# Nanobody substitutions against a RelE/ParE family toxin

The target is a type II toxin-antitoxin system RelE/ParE family toxin from Bacteroidota, or possibly one domain of it.

Target sequence: MKREVVITPLAFYEIENLFEFLVLKWNHKVKTKFSNKLNDIINLIADDPEMFPVSNKSRRIRKCVISKQSILFYKFNDKHIVILSLFDTRQDPNKINKIK

Starting nanobody sequence: QVQLVESGGGSVQAGGSLRLSCAASGSLSDFNIVGWFRQAPGKEREGVAALNTRDGDAYYANSVKGRFTVSLDNAKNTVYLQMNSLKPEDTALYYCAASRFSFGGRGYFSTYYYWGQGTQVTVSA

Here is the predicted structure of the unmutated complex.
Amino acid sequence: MKREVVITPLAFYEIENLFEFLVLKWNHKVKTKFSNKLNDIINLIADDPEMFPVSNKSRRIRKCVISKQSILFYKFNDKHIVILSLFDTRQDPNKINKIK
Amino acid sequence: QVQLVESGGGSVQAGGSLRLSCAASGSLSDFNIVGWFRQAPGKEREGVAALNTRDGDAYYANSVKGRFTVSLDNAKNTVYLQMNSLKPEDTALYYCAASRFSFGGRGYFSTYYYWGQGTQVTVSA
């Protein structure tokens, strides 16, 4: 049975903030290209949630490097793929410890 | 920040038609899927129809197939739900919703983060 994708409020907020940043710093085309890439990667995760490396074994969190500046953190179980965070790598690395 | 505003709801007798509109303040092309949900009294919100904005594919709940049609007018940045052959069981609050992601079919309720306030449709026997 196919797992349902869940996007947490934190991940949603981070995605929207990054989209605003990309439009302001670059343009709409750059944002759209990133948005399409992100959608494709989440579909890949839904099809094969073990394809990307474990980031935290005790919390069963995996990570996918989207770009030099962005890492997608997720977890999964039998029923769900949970997109936990789209982390901006220019932020304080200690904020990664707060990803549930 | 995209806002969705529904209109076109109202009261109609069974067998009648209504056309709902969902106007967006930002570009609907920024979303991979736009959909219609409904919630009848005492029931959970359910997906009615959805339109994949990239390929134009439309998806329908079995209860509305052949009666409802979803469409997009890119020039007006508006999604429509044409509802024909209305039945009393179609009575509900109808919501427009959008997602940045498409995961096949009507998508997952939990990935729709953009919602309108709803427009009431009442179908009398």

The site spans the target's N-terminal strand, Glu4 to Ile7, and helical surfaces that include Phe12, Ile15, Glu16, Phe19, Leu38, Asn39 and Ile42. The nanobody meets it mostly through CDR3. Residues are numbered sequentially along each chain, without an antibody numbering scheme, and all substitutions are in the binder.

All structures and binding outcomes here are computed predictions, and none has been measured. Each mutant is made from, and compared with, the current lead, which at first is the starting nanobody.

## 1. Glutamine in place of Phe101, tyrosine in place of Thr111

For binding to the target, glutamine in place of Phe101 with tyrosine in place of Thr111 is predicted to be very harmful. In the lead's CDR3, Phe101 nestles among target Ile7, Ile15, Leu38, Asn39 and Ile42, while Thr111 rests on target Val5 and Ile7. The mutant cannot be placed reliably on the target. A polar amide probably suits that greasy patch poorly, and tyrosine may crowd the strand, but their effects cannot be separated.

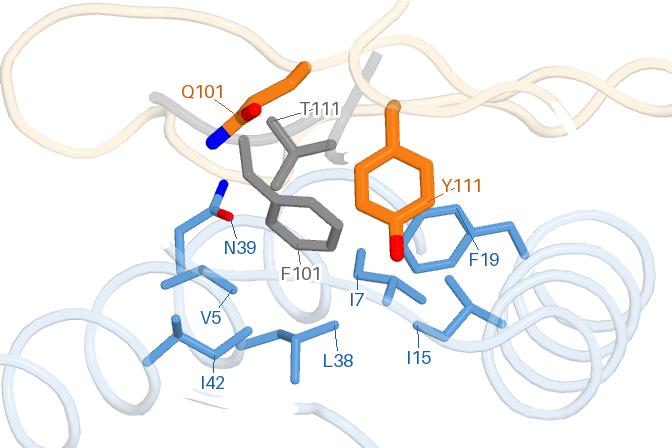
Glutamine in place of Phe101 and tyrosine in place of Thr111 near target Val5, Ile7, Ile15 and Ile42, with old side chains gray, new ones orange and target residues blue. Only one of the repeated predictions is pictured each time, with dashes for its possible hydrogen bonds; a bond that most other predictions lack is treated as absent in the text.

## 2. Isoleucine in place of Arg54

With isoleucine in place of Arg54, the target is expected to be bound less well than by the current lead. Arg54, in CDR2, only grazes target Asn36, and the mutant has no dependable binding geometry. A polar side chain may suit this edge of the site better, though so faint a contact does not explain the loss.

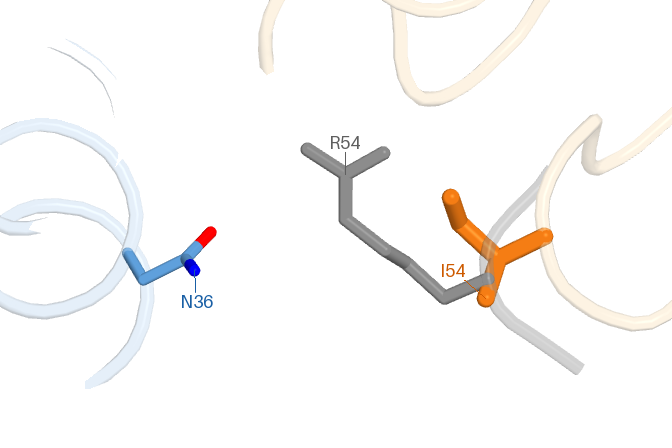
Isoleucine in place of Arg54, beside target Asn36.

## 3. Valine in place of Phe101

If valine goes in place of Phe101, the current lead is predicted to remain the better binder. The mutant's position on the target is uncertain. Valine is hydrophobic but short, so it probably cannot span the space from target Ile7 and Ile15 to Leu38 and Ile42 as the ring does.

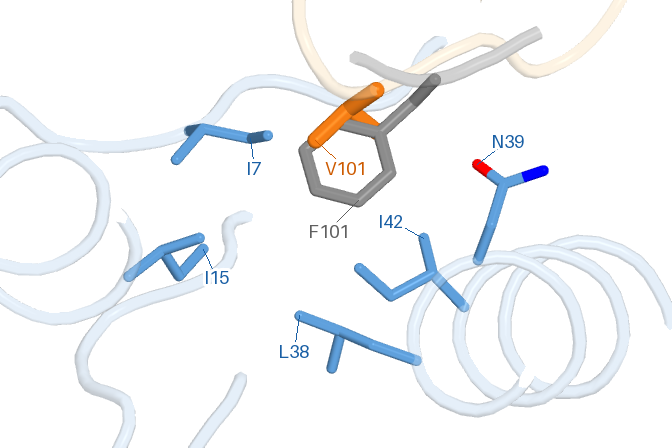
Valine in place of Phe101, among target Ile7, Ile15, Leu38, Asn39 and Ile42.

## 4. Leucine in place of Phe101, isoleucine in place of Thr111

Leucine in place of Phe101 with isoleucine in place of Thr111 is likely a major setback for predicted binding. Both original residues touch target Ile7, and no trustworthy complex emerges once they are replaced. Since both newcomers are hydrophobic, shape seems to matter here as well as greasiness, although either substitution could be responsible.

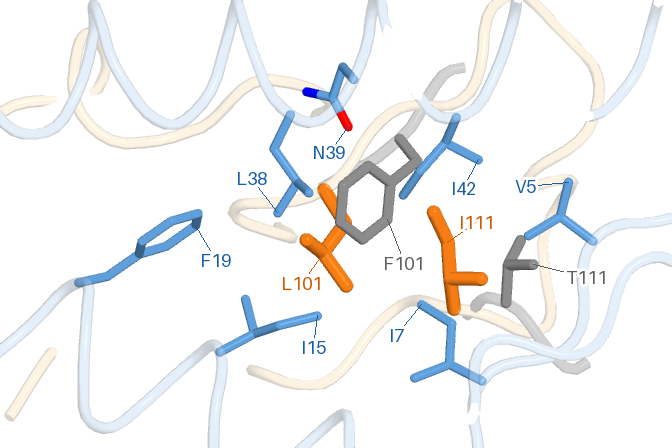
Leucine in place of Phe101 and isoleucine in place of Thr111, near target Val5, Ile7, Ile15 and Ile42.

## 5. Tyrosine in place of Ser102

This mutant carries tyrosine in place of Ser102 and is predicted to outperform the current lead in binding the target. Ser102, in CDR3, uses its backbone to hydrogen-bond with target Asn39 and Asn43. Tyrosine keeps only the Asn39 bond, and binder Tyr108 loses its bond to the backbone of target Arg3. These contacts do not account for the gain. The mutant becomes the lead, carrying Tyr102 forward.

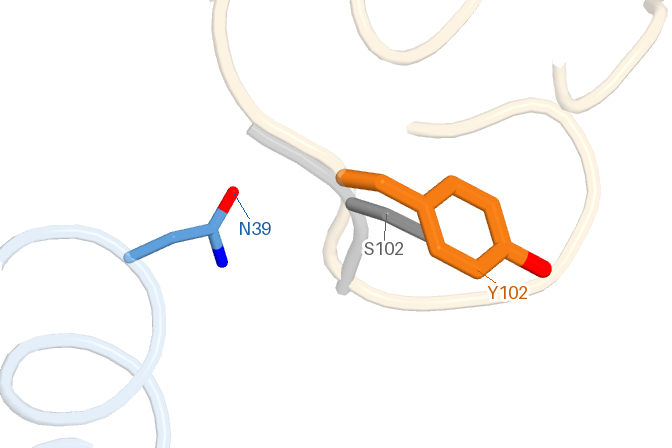
Tyrosine in place of Ser102, beside target Asn39.

## 6. Aspartate in place of Arg100

For target binding, aspartate in place of Arg100 is computed to be very damaging. Arg100, in CDR3, forms a salt bridge with target Glu16 and lies against Phe19, although it sits near the similarly charged target Lys31. Aspartate pairs with Lys31 instead, and the binder shifts.

New polar contacts appear, including a salt bridge from binder Arg54 to target Asp40. However, binder Asp30 loses its bridge to Lys31, and Phe101 comes away from target Leu38 and Asn39. Relieving the repulsion apparently does not repay the lost Glu16 pairing and disturbed packing.

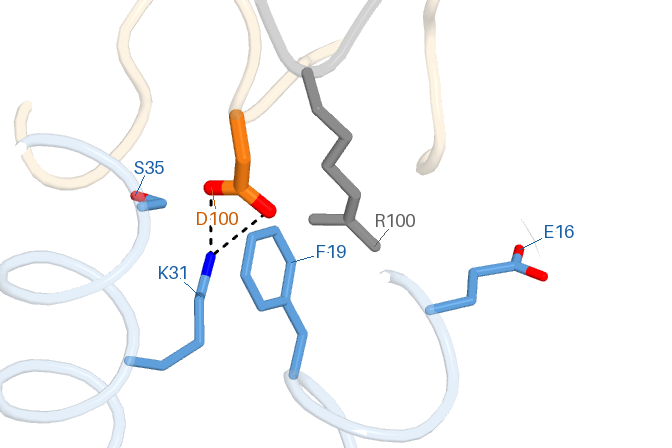
Aspartate in place of Arg100, with target Glu16, Phe19, Lys31 and Ser35.

## 7. Phenylalanine in place of Tyr113, methionine in place of Tyr114

If phenylalanine goes in place of Tyr113 and methionine in place of Tyr114, the current lead is expected to stay the better binder. Late in CDR3, Tyr113 hydrogen-bonds to the backbone of target Ile7 and Thr8 and lies against Ile7, Pro9 and Phe12. Phenylalanine merely brushes Phe12. Methionine preserves Tyr114's packing with target Phe12 and Glu16 but drops the hydrogen bond to Glu16. Either missing hydroxyl could contribute to the loss.

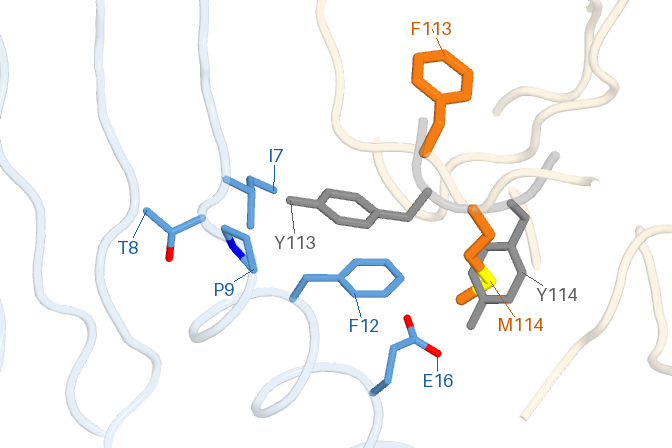
Phenylalanine in place of Tyr113 and methionine in place of Tyr114, with target Ile7, Thr8, Pro9, Phe12 and Glu16.

## 8. Glycine in place of Asp30, isoleucine in place of Tyr108

Glycine in place of Asp30 with isoleucine in place of Tyr108 is likely a setback for modelled binding. In CDR1, glycine gives up a hydrogen bond to target His28 and a salt bridge with Lys31. In CDR3, isoleucine makes no lasting contact where Tyr108 covered target Glu4 and Val5. Binder Ser110 and Tyr113 also lose bonds to the backbone of target Val5 and Thr8, respectively. A looser hold on the strand is a plausible cause, but neither substitution is tested alone.

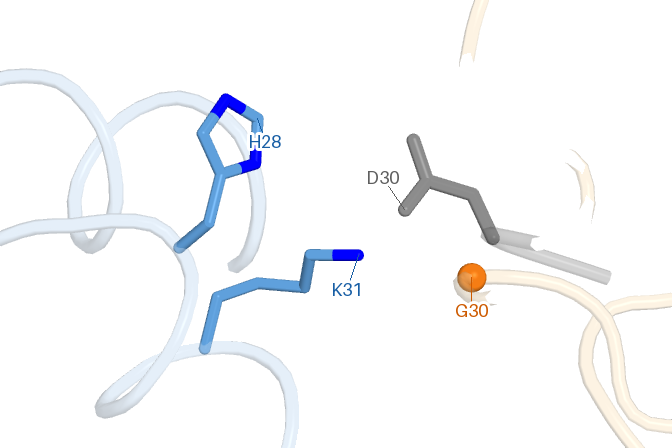
Glycine in place of Asp30, near target His28 and Lys31.

## 9. Alanine in place of Tyr102

Here the binder carries alanine in place of Tyr102 and is predicted to underperform the current lead. The backbone hydrogen bond to target Asn39 survives, and binder Tyr108 regains its bond to target Arg3. Tyrosine is thus favored over both serine and alanine, perhaps for its size or its effect on the loop, though the contacts leave the reason open.

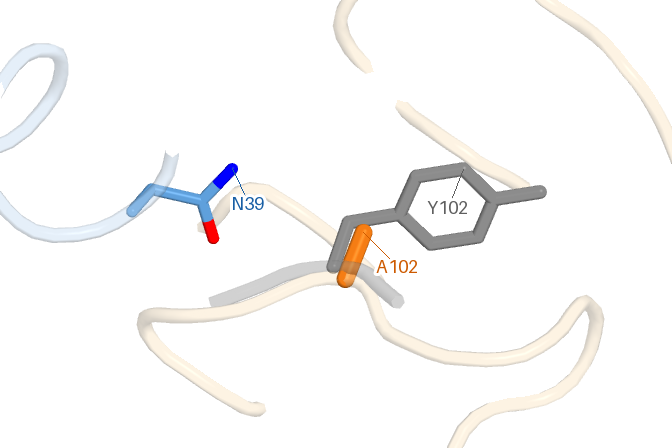
Alanine in place of Tyr102, beside target Asn39.

## 10. Serine in place of Phe103

For binding to the target, serine in place of Phe103 is predicted to be highly detrimental. This CDR3 ring lies across target Val5, Ile42 and Asn43, bridging strand and helix. Serine trades that packing for a hydrogen bond to the backbone of target Arg3, while binder Tyr108 and Thr111 lose contact with target Val5 and Ile7, respectively. The ring probably both covers nonpolar surface and steadies the loop.

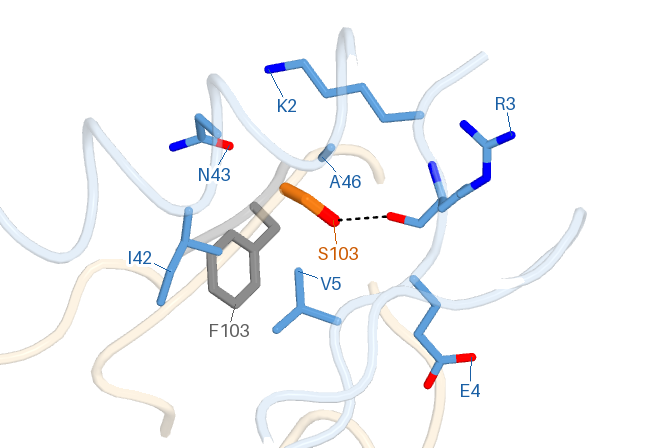
Serine in place of Phe103, near target Arg3, Val5, Ile42 and Asn43.

## 11. Tryptophan in place of Tyr113

With tryptophan in place of Tyr113, the target is expected to be bound more weakly than by the current lead. Tryptophan holds no consistent contact, forfeiting tyrosine's bonds to the backbone of target Ile7 and Thr8 and its fit against Pro9 and Phe12. As with phenylalanine in mutant 7, an aromatic ring alone seems unable to reproduce tyrosine's combination of shape and hydroxyl.

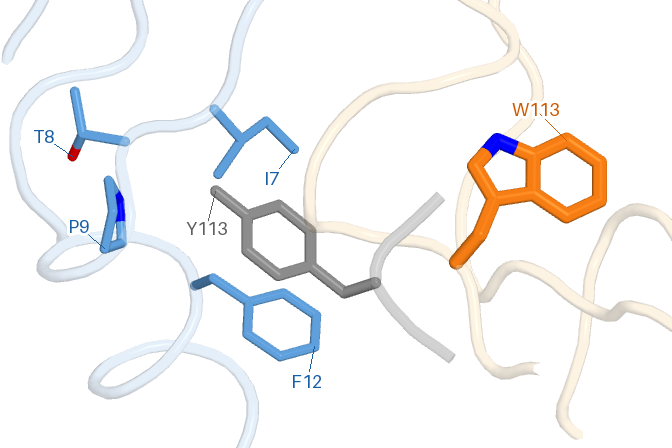
Tryptophan in place of Tyr113, with target Ile7, Thr8, Pro9 and Phe12.

## 12. Glutamine in place of Gly107

If glutamine goes in place of Gly107, the current lead is predicted to be outperformed as a binder. Neither residue at this CDR3 position stays in touch with the target. Elsewhere, binder Phe101 gains packing with target Ile42, Tyr102 a backbone hydrogen bond to target Asn43, and Arg106 a contact with target Lys2, while Ser110 loses its bond to target Val5. Replacing a flexible glycine may help indirectly by settling the loop. The lead now carries Tyr102 and Gln107.

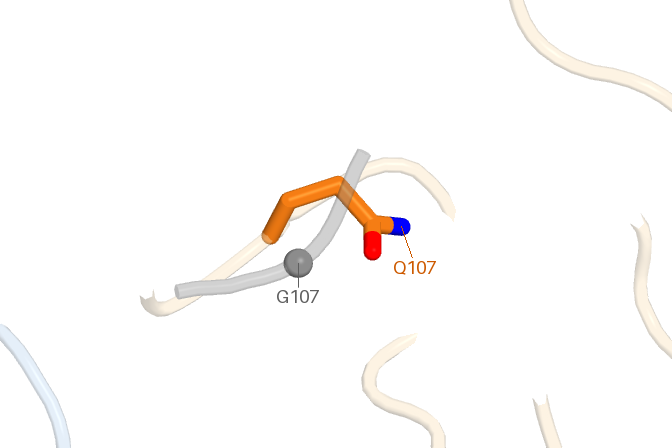
Glutamine in place of Gly107, with no target residue near enough to draw.

## 13. Tyrosine in place of Phe103

Tyrosine in place of Phe103 is likely a large step backward in computed binding. The ring still meets target Val5 but leaves Ile42 and Asn43. As with serine here, binder Tyr108 slips off target Val5 and Tyr113 loses its bond to target Thr8. The space appears to suit a plain phenyl ring, with little tolerance for an added hydroxyl.

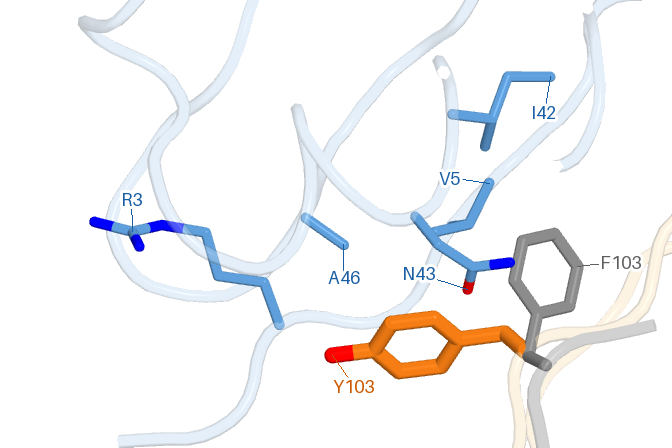
Tyrosine in place of Phe103, near target Val5, Ile42, Asn43 and Ala46.

## 14. Glutamine in place of Arg100, arginine in place of Tyr113

This mutant has glutamine in place of Arg100 and arginine in place of Tyr113, and its predicted binding falls far short of the current lead's. No reliable arrangement with the target is found. Neutral glutamine cannot form the salt bridge to target Glu16, and arginine lacks the ring that fitted against target Pro9 and Phe12. Both losses plausibly matter, since earlier single substitutions at each position also fare poorly.

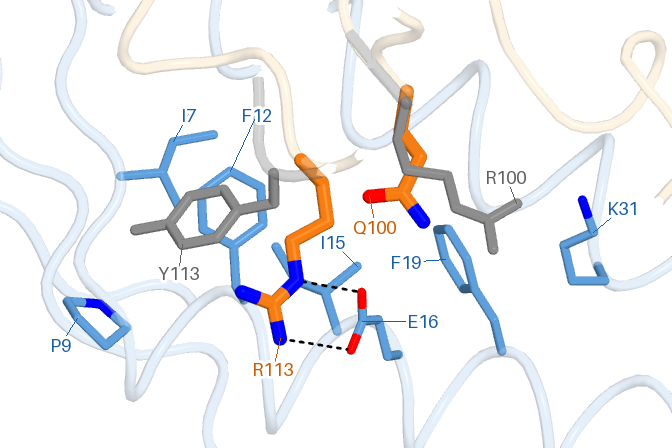
Glutamine in place of Arg100 and arginine in place of Tyr113, near target Pro9, Phe12, Glu16, Phe19 and Lys31.

## 15. Valine in place of Phe101, alongside Tyr102 and Gln107

For target binding, valine in place of Phe101 is predicted to be very harmful in the current lead. As in mutant 3, the complex is too uncertain to assign new contacts. Tyr102 and Gln107 apparently cannot compensate for removing the ring from between target Ile7, Ile15, Leu38 and Ile42.

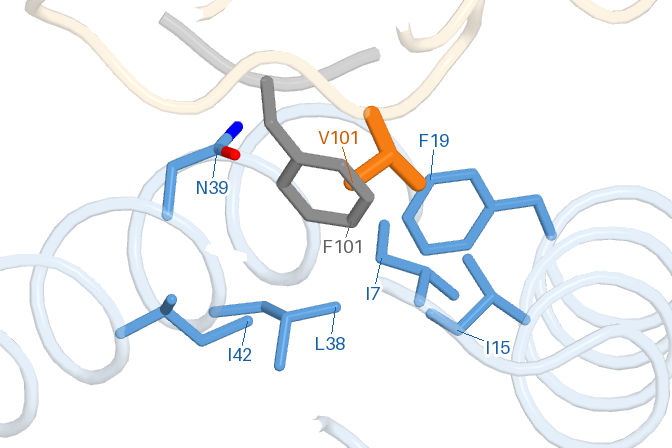
Valine in place of Phe101, with target Ile7, Ile15, Phe19, Leu38, Asn39 and Ile42.

## 16. Glutamine in place of Arg54, arginine in place of Tyr114

With glutamine in place of Arg54 and arginine in place of Tyr114, the target is expected to be bound far less well than by the current lead. In the lead, Arg54 hydrogen-bonds to target Asn36, while Tyr114 leans on target Phe12 and bonds to Glu16. The mutant finds no convincing placement. Arginine could in principle pair with Glu16 but may replace the aromatic packing poorly. Each substitution's share is unknown.

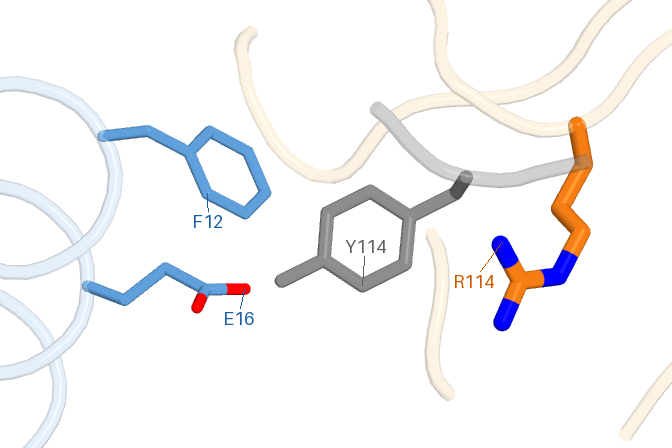
Arginine in place of Tyr114, beside target Phe12 and Glu16.

## 17. Glycine in place of Asp30, arginine in place of Ser110

If glycine goes in place of Asp30 and arginine in place of Ser110, the current lead is predicted to be surpassed as a binder. Ser110, in CDR3, touches only target Val6. Arginine keeps that contact and adds a salt bridge with target Glu4, a hydrogen bond to His80 and a backbone-to-backbone bond with Ile7. Glycine gives up the bond to target His28 and only skims Lys31. The new strand contacts offer a plausible explanation, although no mutant isolates either substitution. Both are kept.

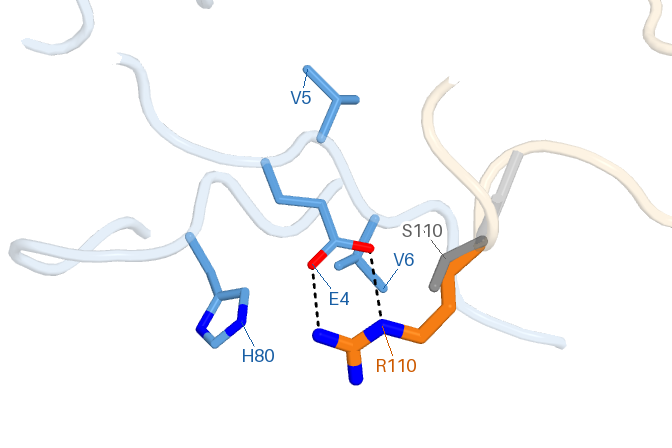
Arginine in place of Ser110, with target Glu4, Val5, Val6 and His80.

## The resulting design

Mutant 17 is the best design overall. It combines Gly30, Tyr102, Gln107 and Arg110, has a confidently modelled interface, and is predicted to bind far better than the starting nanobody.

Final sequence: QVQLVESGGGSVQAGGSLRLSCAASGSLSGFNIVGWFRQAPGKEREGVAALNTRDGDAYYANSVKGRFTVSLDNAKNTVYLQMNSLKPEDTALYYCAASRFYFGGRQYFRTYYYWGQGTQVTVSA

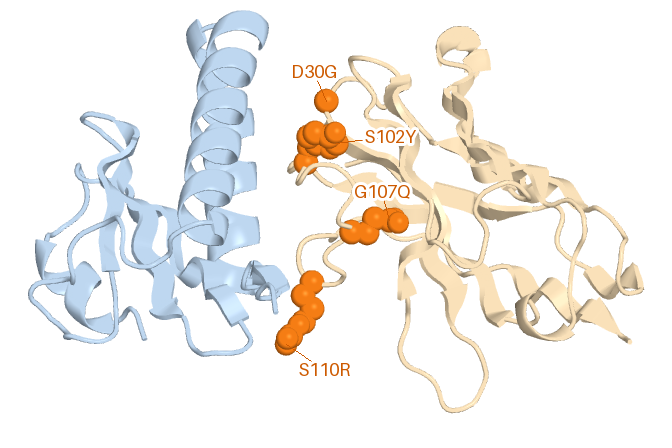
The whole final complex, with the target pale blue, the binder pale orange and side chains that differ from the start as orange spheres.

## What this target wants from a binder

The predictions favor a CDR3 with closely fitted aromatic residues: Phe101 in the hydrophobic patch around target Ile15 and Leu38, Phe103 across target Val5 and Ile42, and Tyr113 bonding to the backbone of target Ile7 and Thr8. They also favor Arg100 opposite target Glu16, tyrosine at binder position 102, glutamine over glycine at 107, and arginine over isoleucine at 54.

Support for Arg110 near target Glu4 and His80, and for keeping Tyr108, Thr111 and Tyr114, comes only from paired substitutions. Binder Asp30 appears dispensable, at least alongside Arg110.

The predictions argue against shrinking Phe101, putting a hydroxyl-bearing residue at 103, exchanging Tyr113 for another ring, or reversing the charge at 100. Even a substitution that looks conservative, or one that creates a new salt bridge, can lower predicted binding when it disturbs the aromatic packing.